Side-chain recognition between a minibinder and an LtfC/p132/Gp6 beta-sandwich protein

The target was an LtfC/p132/Gp6 beta-sandwich domain-containing protein, possibly represented here by a single domain. Its site combined strands bearing hydrophobic side chains and arginines with loops containing prolines and aspartates. The binder was a helical miniprotein of 75 residues. All structures and binding effects described here were computed, not measured.

Target sequence: MIGNVAIVDRINLIQGQDLAHRWDVPAGDGLPAGTTVTLYMYSHNFSETLGIWPSIDVDTSGASFFIEAEDLEPIPAGARFRVYLIYPDSPKPRLVWILGTVSRQG

Starting binder sequence: SREYSLEERREIARRLREEFVEVLDRVAEKNGWSPETQRFMKQHVAAQLSNPEGEGFEEIAAFNAEQIEELRAYL

Predicted complex (target, then binder):
Amino acid sequence: MIGNVAIVDRINLIQGQDLAHRWDVPAGDGLPAGTTVTLYMYSHNFSETLGIWPSIDVDTSGASFFIEAEDLEPIPAGARFRVYLIYPDSPKPRLVWILGTVSRQG
Amino acid sequence: SREYSLEERREIARRLREEFVEVLDRVAEKNGWSPETQRFMKQHVAAQLSNPEGEGFEEIAAFNAEQIEELRAYL
């Protein structure tokens, strides 16, 4: 099987703590140069977009994120998230890479 | 929310993979998209649909169905 075994994941937000996280591509050819990666957070039923953050770093092995705690304060437990990729040299579509739920601790 | 049997999930996975490839090939040819990008997209979708037994499969499948419809808009 070629692919990402962590296709479904969870983001746990700790009150007052910045989110610093990286998702890795475990196998295969990796992410081509020019790939963009963006994290979206939504209400539990996807009716509202709660936040959009581009990755701070993308390389062939994965993508990293850093989001200040202040910007995460409005995100409730039970929010949904998706990490999208846009591969180079084509405008669309965005492809989902990681998806899951947001939990809170504090 | 409707639960699918494992057999139904495997069929959904197969159908979505086949349909994605068919639609992507047509869209990419019409719009001059890079063959390398097409390969990455096909590998990506195949990996996403490779575990019909897995948690979250139904959300992943619904998402890929939506992506196929968005892709058709480029035809």

In the starting model, binder Trp33 lay against the target loop at Ser90, Lys92 and Pro93. The binder's second helix set Phe40, Met41 and His44 around target Tyr87, while its third brought Glu59 to target Arg80 and Arg82. Each variant was made from the running best, initially this design, and its changes were carried forward only where stated.

1. Gln43→Glu/Glu59→Leu was predicted to weaken binding. Binder Glu59 had formed salt bridges with target Arg80 and Arg82, which leucine cannot do, and binder Gln43 had grazed target Asp29, where a new negative charge might be repelled. The variant could not be placed reliably, so both explanations remained inferences.

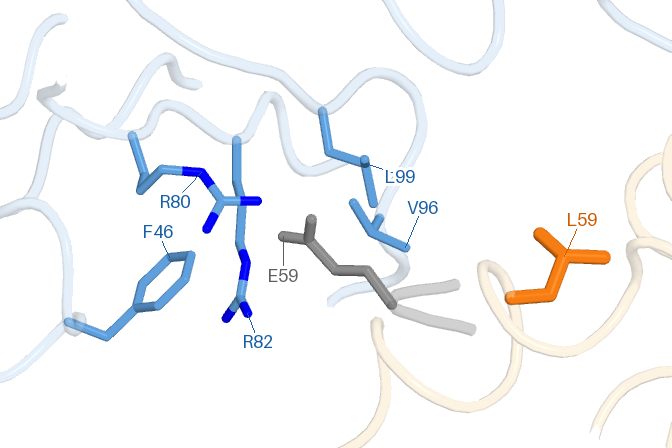
Glu59→Leu overlaid on the earlier pose near target Arg80, Arg82 and Leu99, with the old side chain gray, the new one orange and target residues blue. These views use one predicted model apiece and draw its polar contacts as dashes; the text goes by what most predictions agree on, which may be fewer bonds.

2. Phe63→Leu/Tyr74→Phe was computed to be unfavorable. Binder Phe63 had rested on target Tyr84 and Val96, and binder Tyr74 on target Lys92. One change removed an aromatic ring and the other a hydroxyl, but without a dependable model of the complex the cause stayed unclear.

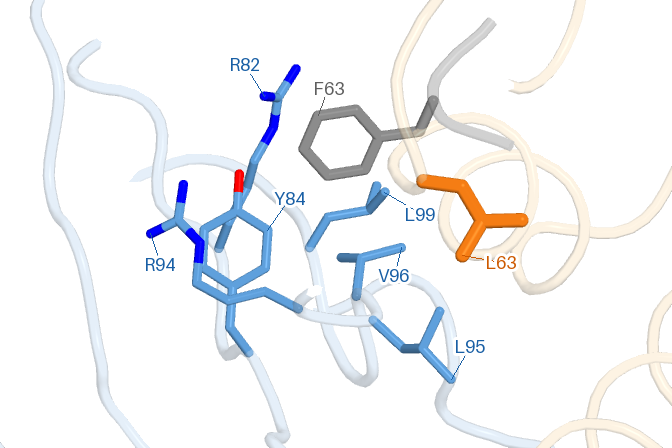
Phe63→Leu overlaid on the earlier pose, with target Arg82, Tyr84, Val96 and Leu99.

3. The Gln48→Asn/Glu59→Arg variant was predicted to bind worse. Binder Gln48 had only brushed target Ile7, Val96 and Trp97, whereas the second change reversed a charge facing target Arg80 and Arg82. Repulsion was a plausible cause, although no trustworthy bound arrangement emerged.

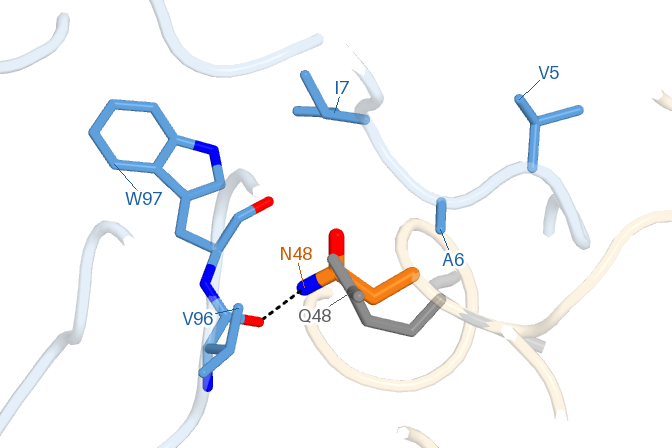
Gln48→Asn beside target Ile7, Val96 and Trp97.

4. Trp33→Phe/Phe40→Asn was predicted to strengthen binding greatly. Binder Phe40 had lain against target Asp29, Pro32 and Tyr87. Asparagine, whose amide both donates and accepts hydrogen bonds, kept the latter two contacts and bonded to target Tyr87 and the Gly30 backbone. The smaller ring at binder position 33 stayed on target Pro93 and exchanged Ser90 and Lys92 for Asp89 and Pro91, while the backbone of binder Ser34 gained a hydrogen bond to that aspartate. A better fit to both loops apparently outweighed hydrogen bonds lost by binder Thr37 and His44. The two changes shared the credit and were carried forward in the new running best.

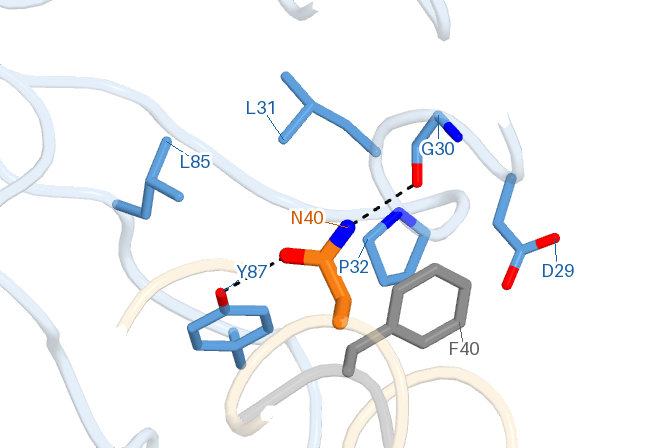
Phe40→Asn among target Asp29, Gly30, Pro32 and Tyr87.

5. Phe33→Val/Glu59→Ser was predicted to impair binding severely. Binder Val33 retained target Asp89 but lost Pro91 and Pro93, whose rings make good partners for an aromatic face. Binder Ser59 gave up the salt bridge to target Arg80 and scarcely reached Leu99. Either shortening could have been costly.

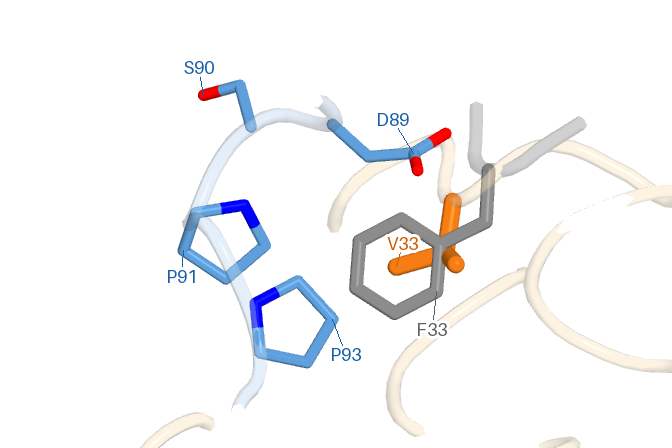
Phe33→Val beside target Asp89, Pro91 and Pro93.

6. With Glu36→Pro/Gln67→Ile, the design was predicted to bind worse. Binder Gln67 had touched target Leu95 and Val96 and hydrogen-bonded to the Val96 backbone; isoleucine lay against target Arg94 and Leu95 but could not supply that bond. Binder position 36 kept its contact with target Pro32, making the lost bond the more visible explanation.

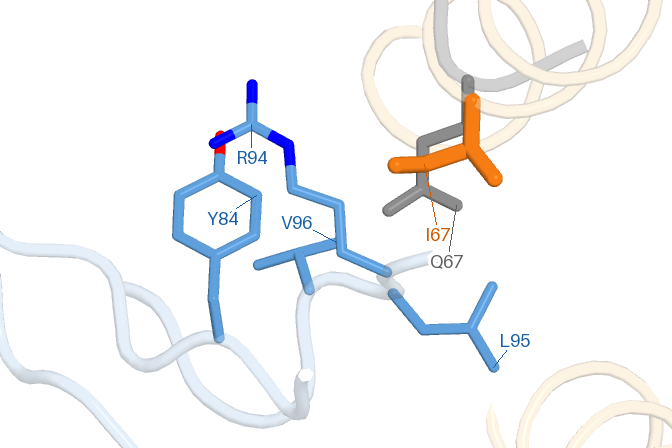
Gln67→Ile beside target Arg94, Leu95 and Val96.

7. Met41→Ala/Glu59→Ser was computed to be highly unfavorable. Binder Met41 had spanned target Tyr87, Pro93 and Leu95, a surface that alanine was probably too small to cover. The charge paired with target Arg80 disappeared as well, and the complex could not be modelled with confidence.

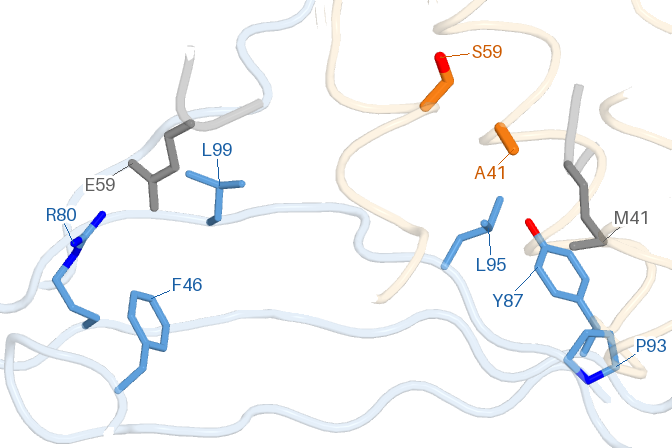
Met41→Ala/Glu59→Ser overlaid on the earlier pose, with target Arg80, Tyr87, Pro93 and Leu95.

8. Met41→Glu/Leu71→Phe was predicted to weaken binding sharply. Replacing binder Met41 with glutamate would have put a charge against a largely nonpolar patch, where shedding water is costly. Binder Leu71 had made only glancing contact with target Pro93. No reliable structure was available to test this reading.

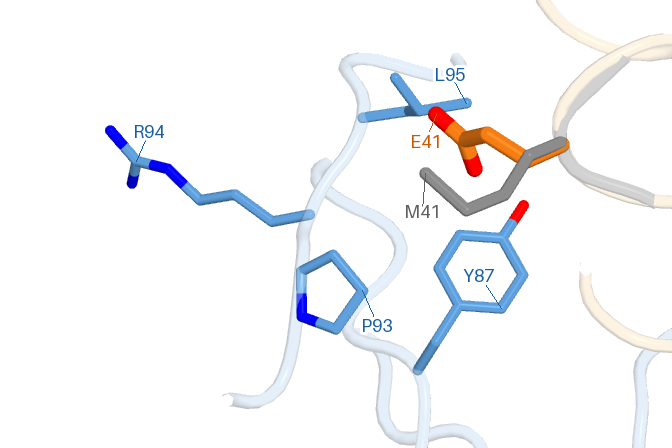
Met41→Glu overlaid on the earlier pose, with target Tyr87, Pro93 and Leu95.

9. The Met41→Val/Gln48→Ile variant was predicted to bind far worse. Binder Val41 still met target Tyr87 and Leu95 but fell short of Pro93. Binder position 48 moved from target Ile7 to Ala6 and lost its hydrogen bond to the Val96 backbone. The salt bridge from binder Glu66 to target Arg82 also vanished, suggesting a disturbance beyond the changed residues.

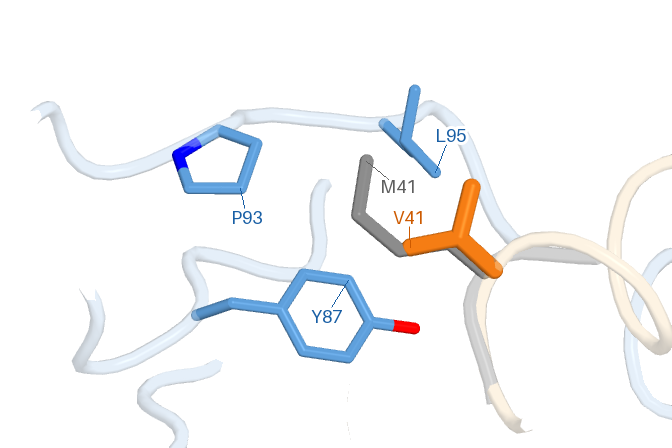
Met41→Val among target Tyr87, Pro93 and Leu95.

10. Met41→Ile/Ser50→Glu was predicted to impair binding greatly. Binder position 50 had no persistent target contact before or after. Binder Ile41 missed target Pro93, and binder Phe20 and Val45 lost target Leu95. Since isoleucine matches methionine closely in size, the result suggested a need for the reach of an unbranched chain.

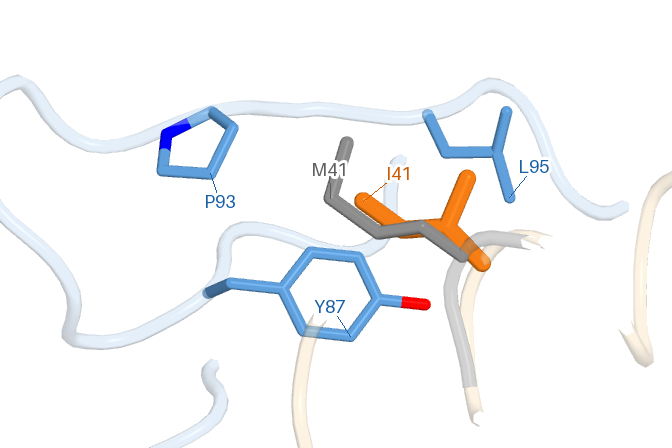
Met41→Ile among target Tyr87, Pro93 and Leu95.

11. Ala47→Gln/Glu70→Gln was computed to be unfavorable. Binder Gln47 found a new contact with target Pro26, but neutralizing binder Glu70 removed its salt bridge to target Arg94, and binder Glu66 lost its bridge to target Arg82. The charge pairs were probably worth more than the added contacts.

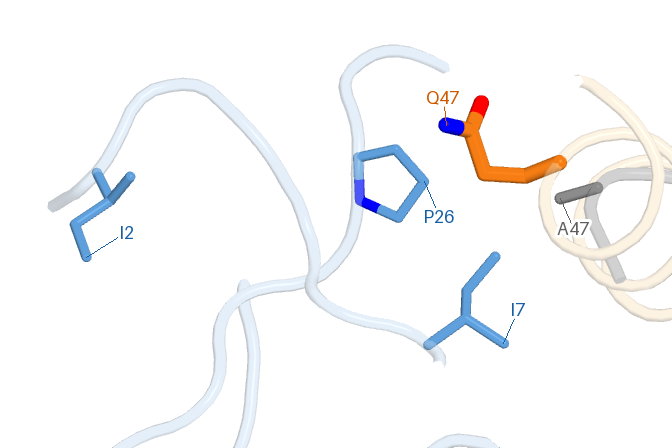
Ala47→Gln with target Ile2, Ile7 and Pro26.

12. Phe33→Tyr/Leu71→Phe was predicted to weaken binding. Binder Tyr33 preserved the ring's contacts and added a hydrogen bond to the target Pro91 backbone, while binder Phe71 reached target Pro93 and Leu95. Only the packing of binder Gln67 against target Val96 was lost, so the contacts did not readily explain the outcome.

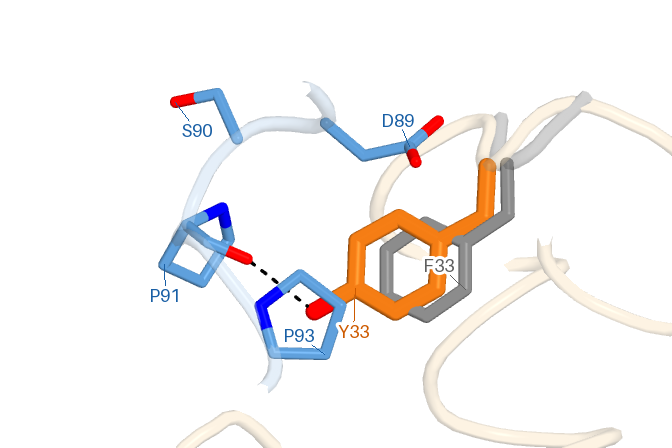
Phe33→Tyr beside target Asp89, Pro91 and Pro93.

13. With Thr37→His/Arg39→Tyr, the design was predicted to bind much worse. Binder His37 kept threonine's hydrogen bond to target Asp89 and added contacts with Pro32 and Pro88. Binder Tyr39, however, found no lasting partner in place of arginine's salt bridge to target Asp29, and binder His44 lost target Trp97. The missing charge pair was a likely contributor, though histidine's bulk could also have mattered.

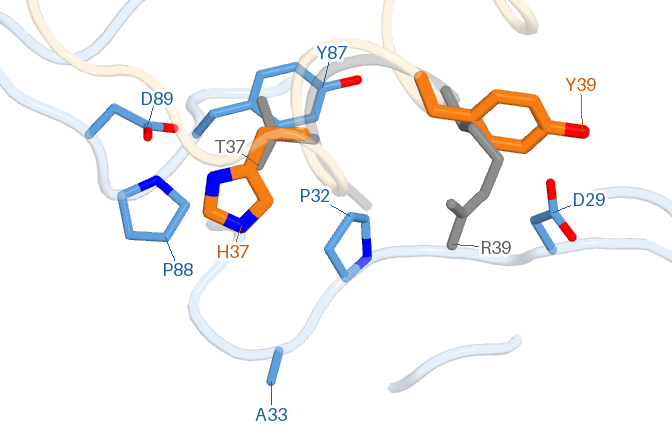
Thr37→His/Arg39→Tyr with target Asp29, Pro32, Tyr87 and Asp89.

14. Ser5→Thr/Phe63→Ile was predicted to improve binding. Binder position 63 kept target Val96 and traded Leu99 for Arg82, while binder Glu59 took up contact with target Leu99. Binder His44 gained target Leu95 and a hydrogen bond to the Val96 backbone. Binder position 5 made no regular target contact, so repacking around the branched isoleucine was the likelier cause, though it was not isolated. Both changes passed into the running best.

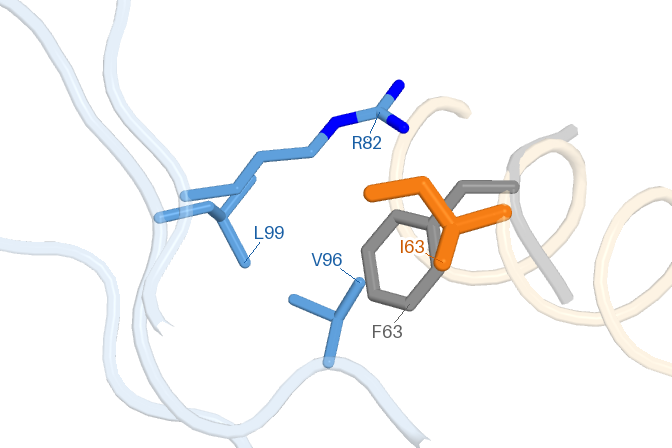
Phe63→Ile among target Arg82, Val96 and Leu99.

15. Met41→Val/His44→Met was computed to be unfavorable. Binder Met44 retained target Leu85, Leu95 and Trp97 and added Val25 and Pro26, but gave up the backbone hydrogen bond. Binder Val41 kept only target Tyr87, losing Pro93 and Leu95, which again pointed to insufficient reach.

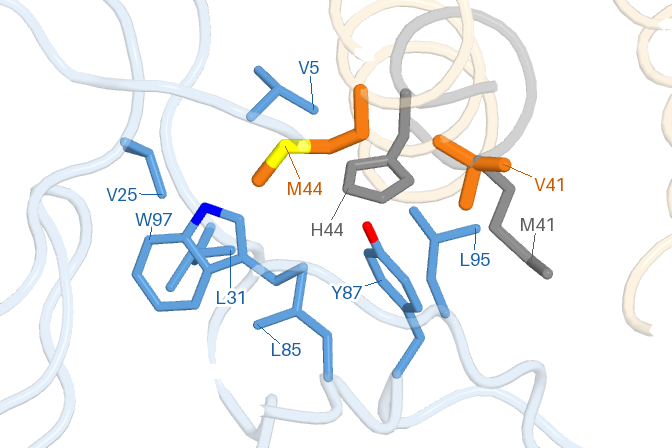
Met41→Val/His44→Met with target Val25, Leu85, Tyr87, Leu95 and Trp97.

16. Gln38→Val/Gly56→Ala was predicted to leave binding essentially unchanged. Neither binder position had engaged the target consistently, and afterward only the new alanine brushed target Val8. This was consistent with both lying outside the main interface, and the running best was retained.

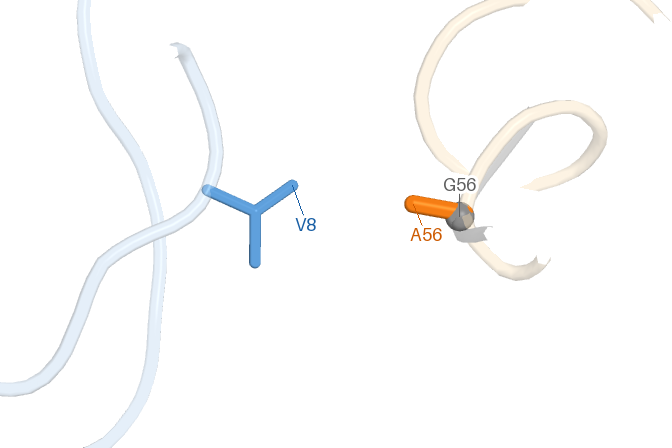
Gly56→Ala near target Val8.

17. His44→Gln/Tyr74→Leu was computed to be roughly neutral. Binder Gln44 held target Leu85 and Leu95 without the Trp97 contact or the bond to the Val96 backbone, and binder Leu74 met target Pro91 as tyrosine had. Unless the changes offset each other, neither ring was essential. The running best stood.

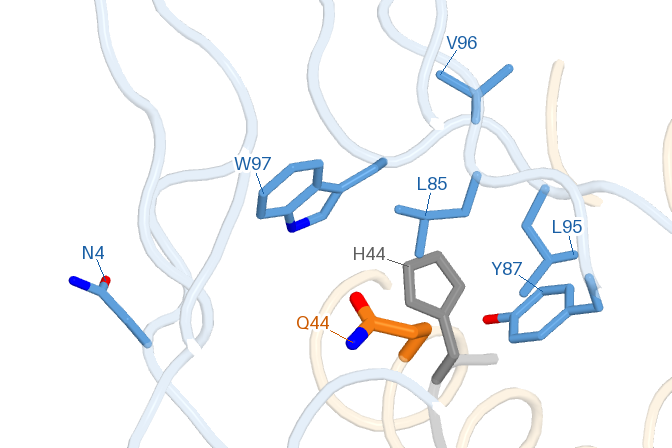
His44→Gln among target Leu85, Leu95, Val96 and Trp97.

18. Asn31→Tyr/Phe33→Lys was predicted to weaken binding greatly. Binder Tyr31 kept target Pro91 and added Ser90. Binder Lys33 hydrogen-bonded to the backbone of target Asp89 and Pro91 but no longer packed against either Pro91 or Pro93. Polar bonds, which must compete with water, seemed a poor substitute for the aromatic contact.

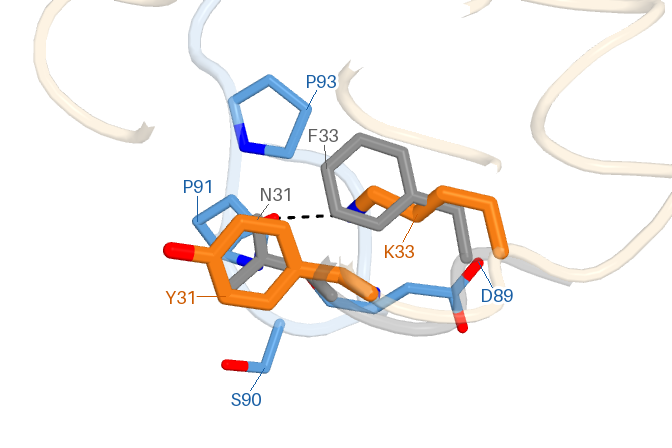
Asn31→Tyr/Phe33→Lys beside target Asp89, Ser90, Pro91 and Pro93.

The best design overall was variant 14, which carried Ser5→Thr/Trp33→Phe/Phe40→Asn/Phe63→Ile. It was predicted to bind far better than the starting design, and its interface was modelled with confidence.

Final binder sequence: SREYTLEERREIARRLREEFVEVLDRVAEKNGFSPETQRNMKQHVAAQLSNPEGEGFEEIAAINAEQIEELRAYL

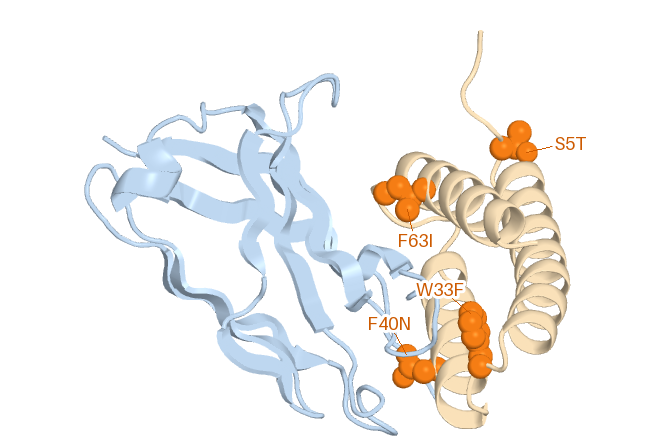
The whole final complex, with the target pale blue, the binder pale orange and the side chains that differ from the start shown as orange spheres.

At the target's loops, the predictions favored phenylalanine at binder position 33, against target Pro91 and Pro93, together with asparagine at binder position 40, bonding to target Gly30 and Tyr87. They favored a long, unbranched methionine at binder position 41, across target Tyr87, Pro93 and Leu95. Along the strands, the preferred design placed binder Ile63 against target Arg82 and Val96, with the amides of binder Gln48 and Gln67 bonding to the target Val96 backbone. Complementary charges surrounded these contacts: binder Arg39 faced target Asp29, and binder Glu59, Glu66 and Glu70 faced target Arg80, Arg82 and Arg94, respectively.

Because changes came in pairs, each preference remained an inference. The predictions argued against shortening, branching or charging binder Met41, replacing binder Phe33 even with tyrosine, exchanging the backbone-binding glutamines for isoleucine, and removing the salt bridges. They allowed some latitude at binder positions 38, 44, 56 and 74. Added contacts alone were a poor guide, since several variants gained them and were still predicted to bind worse.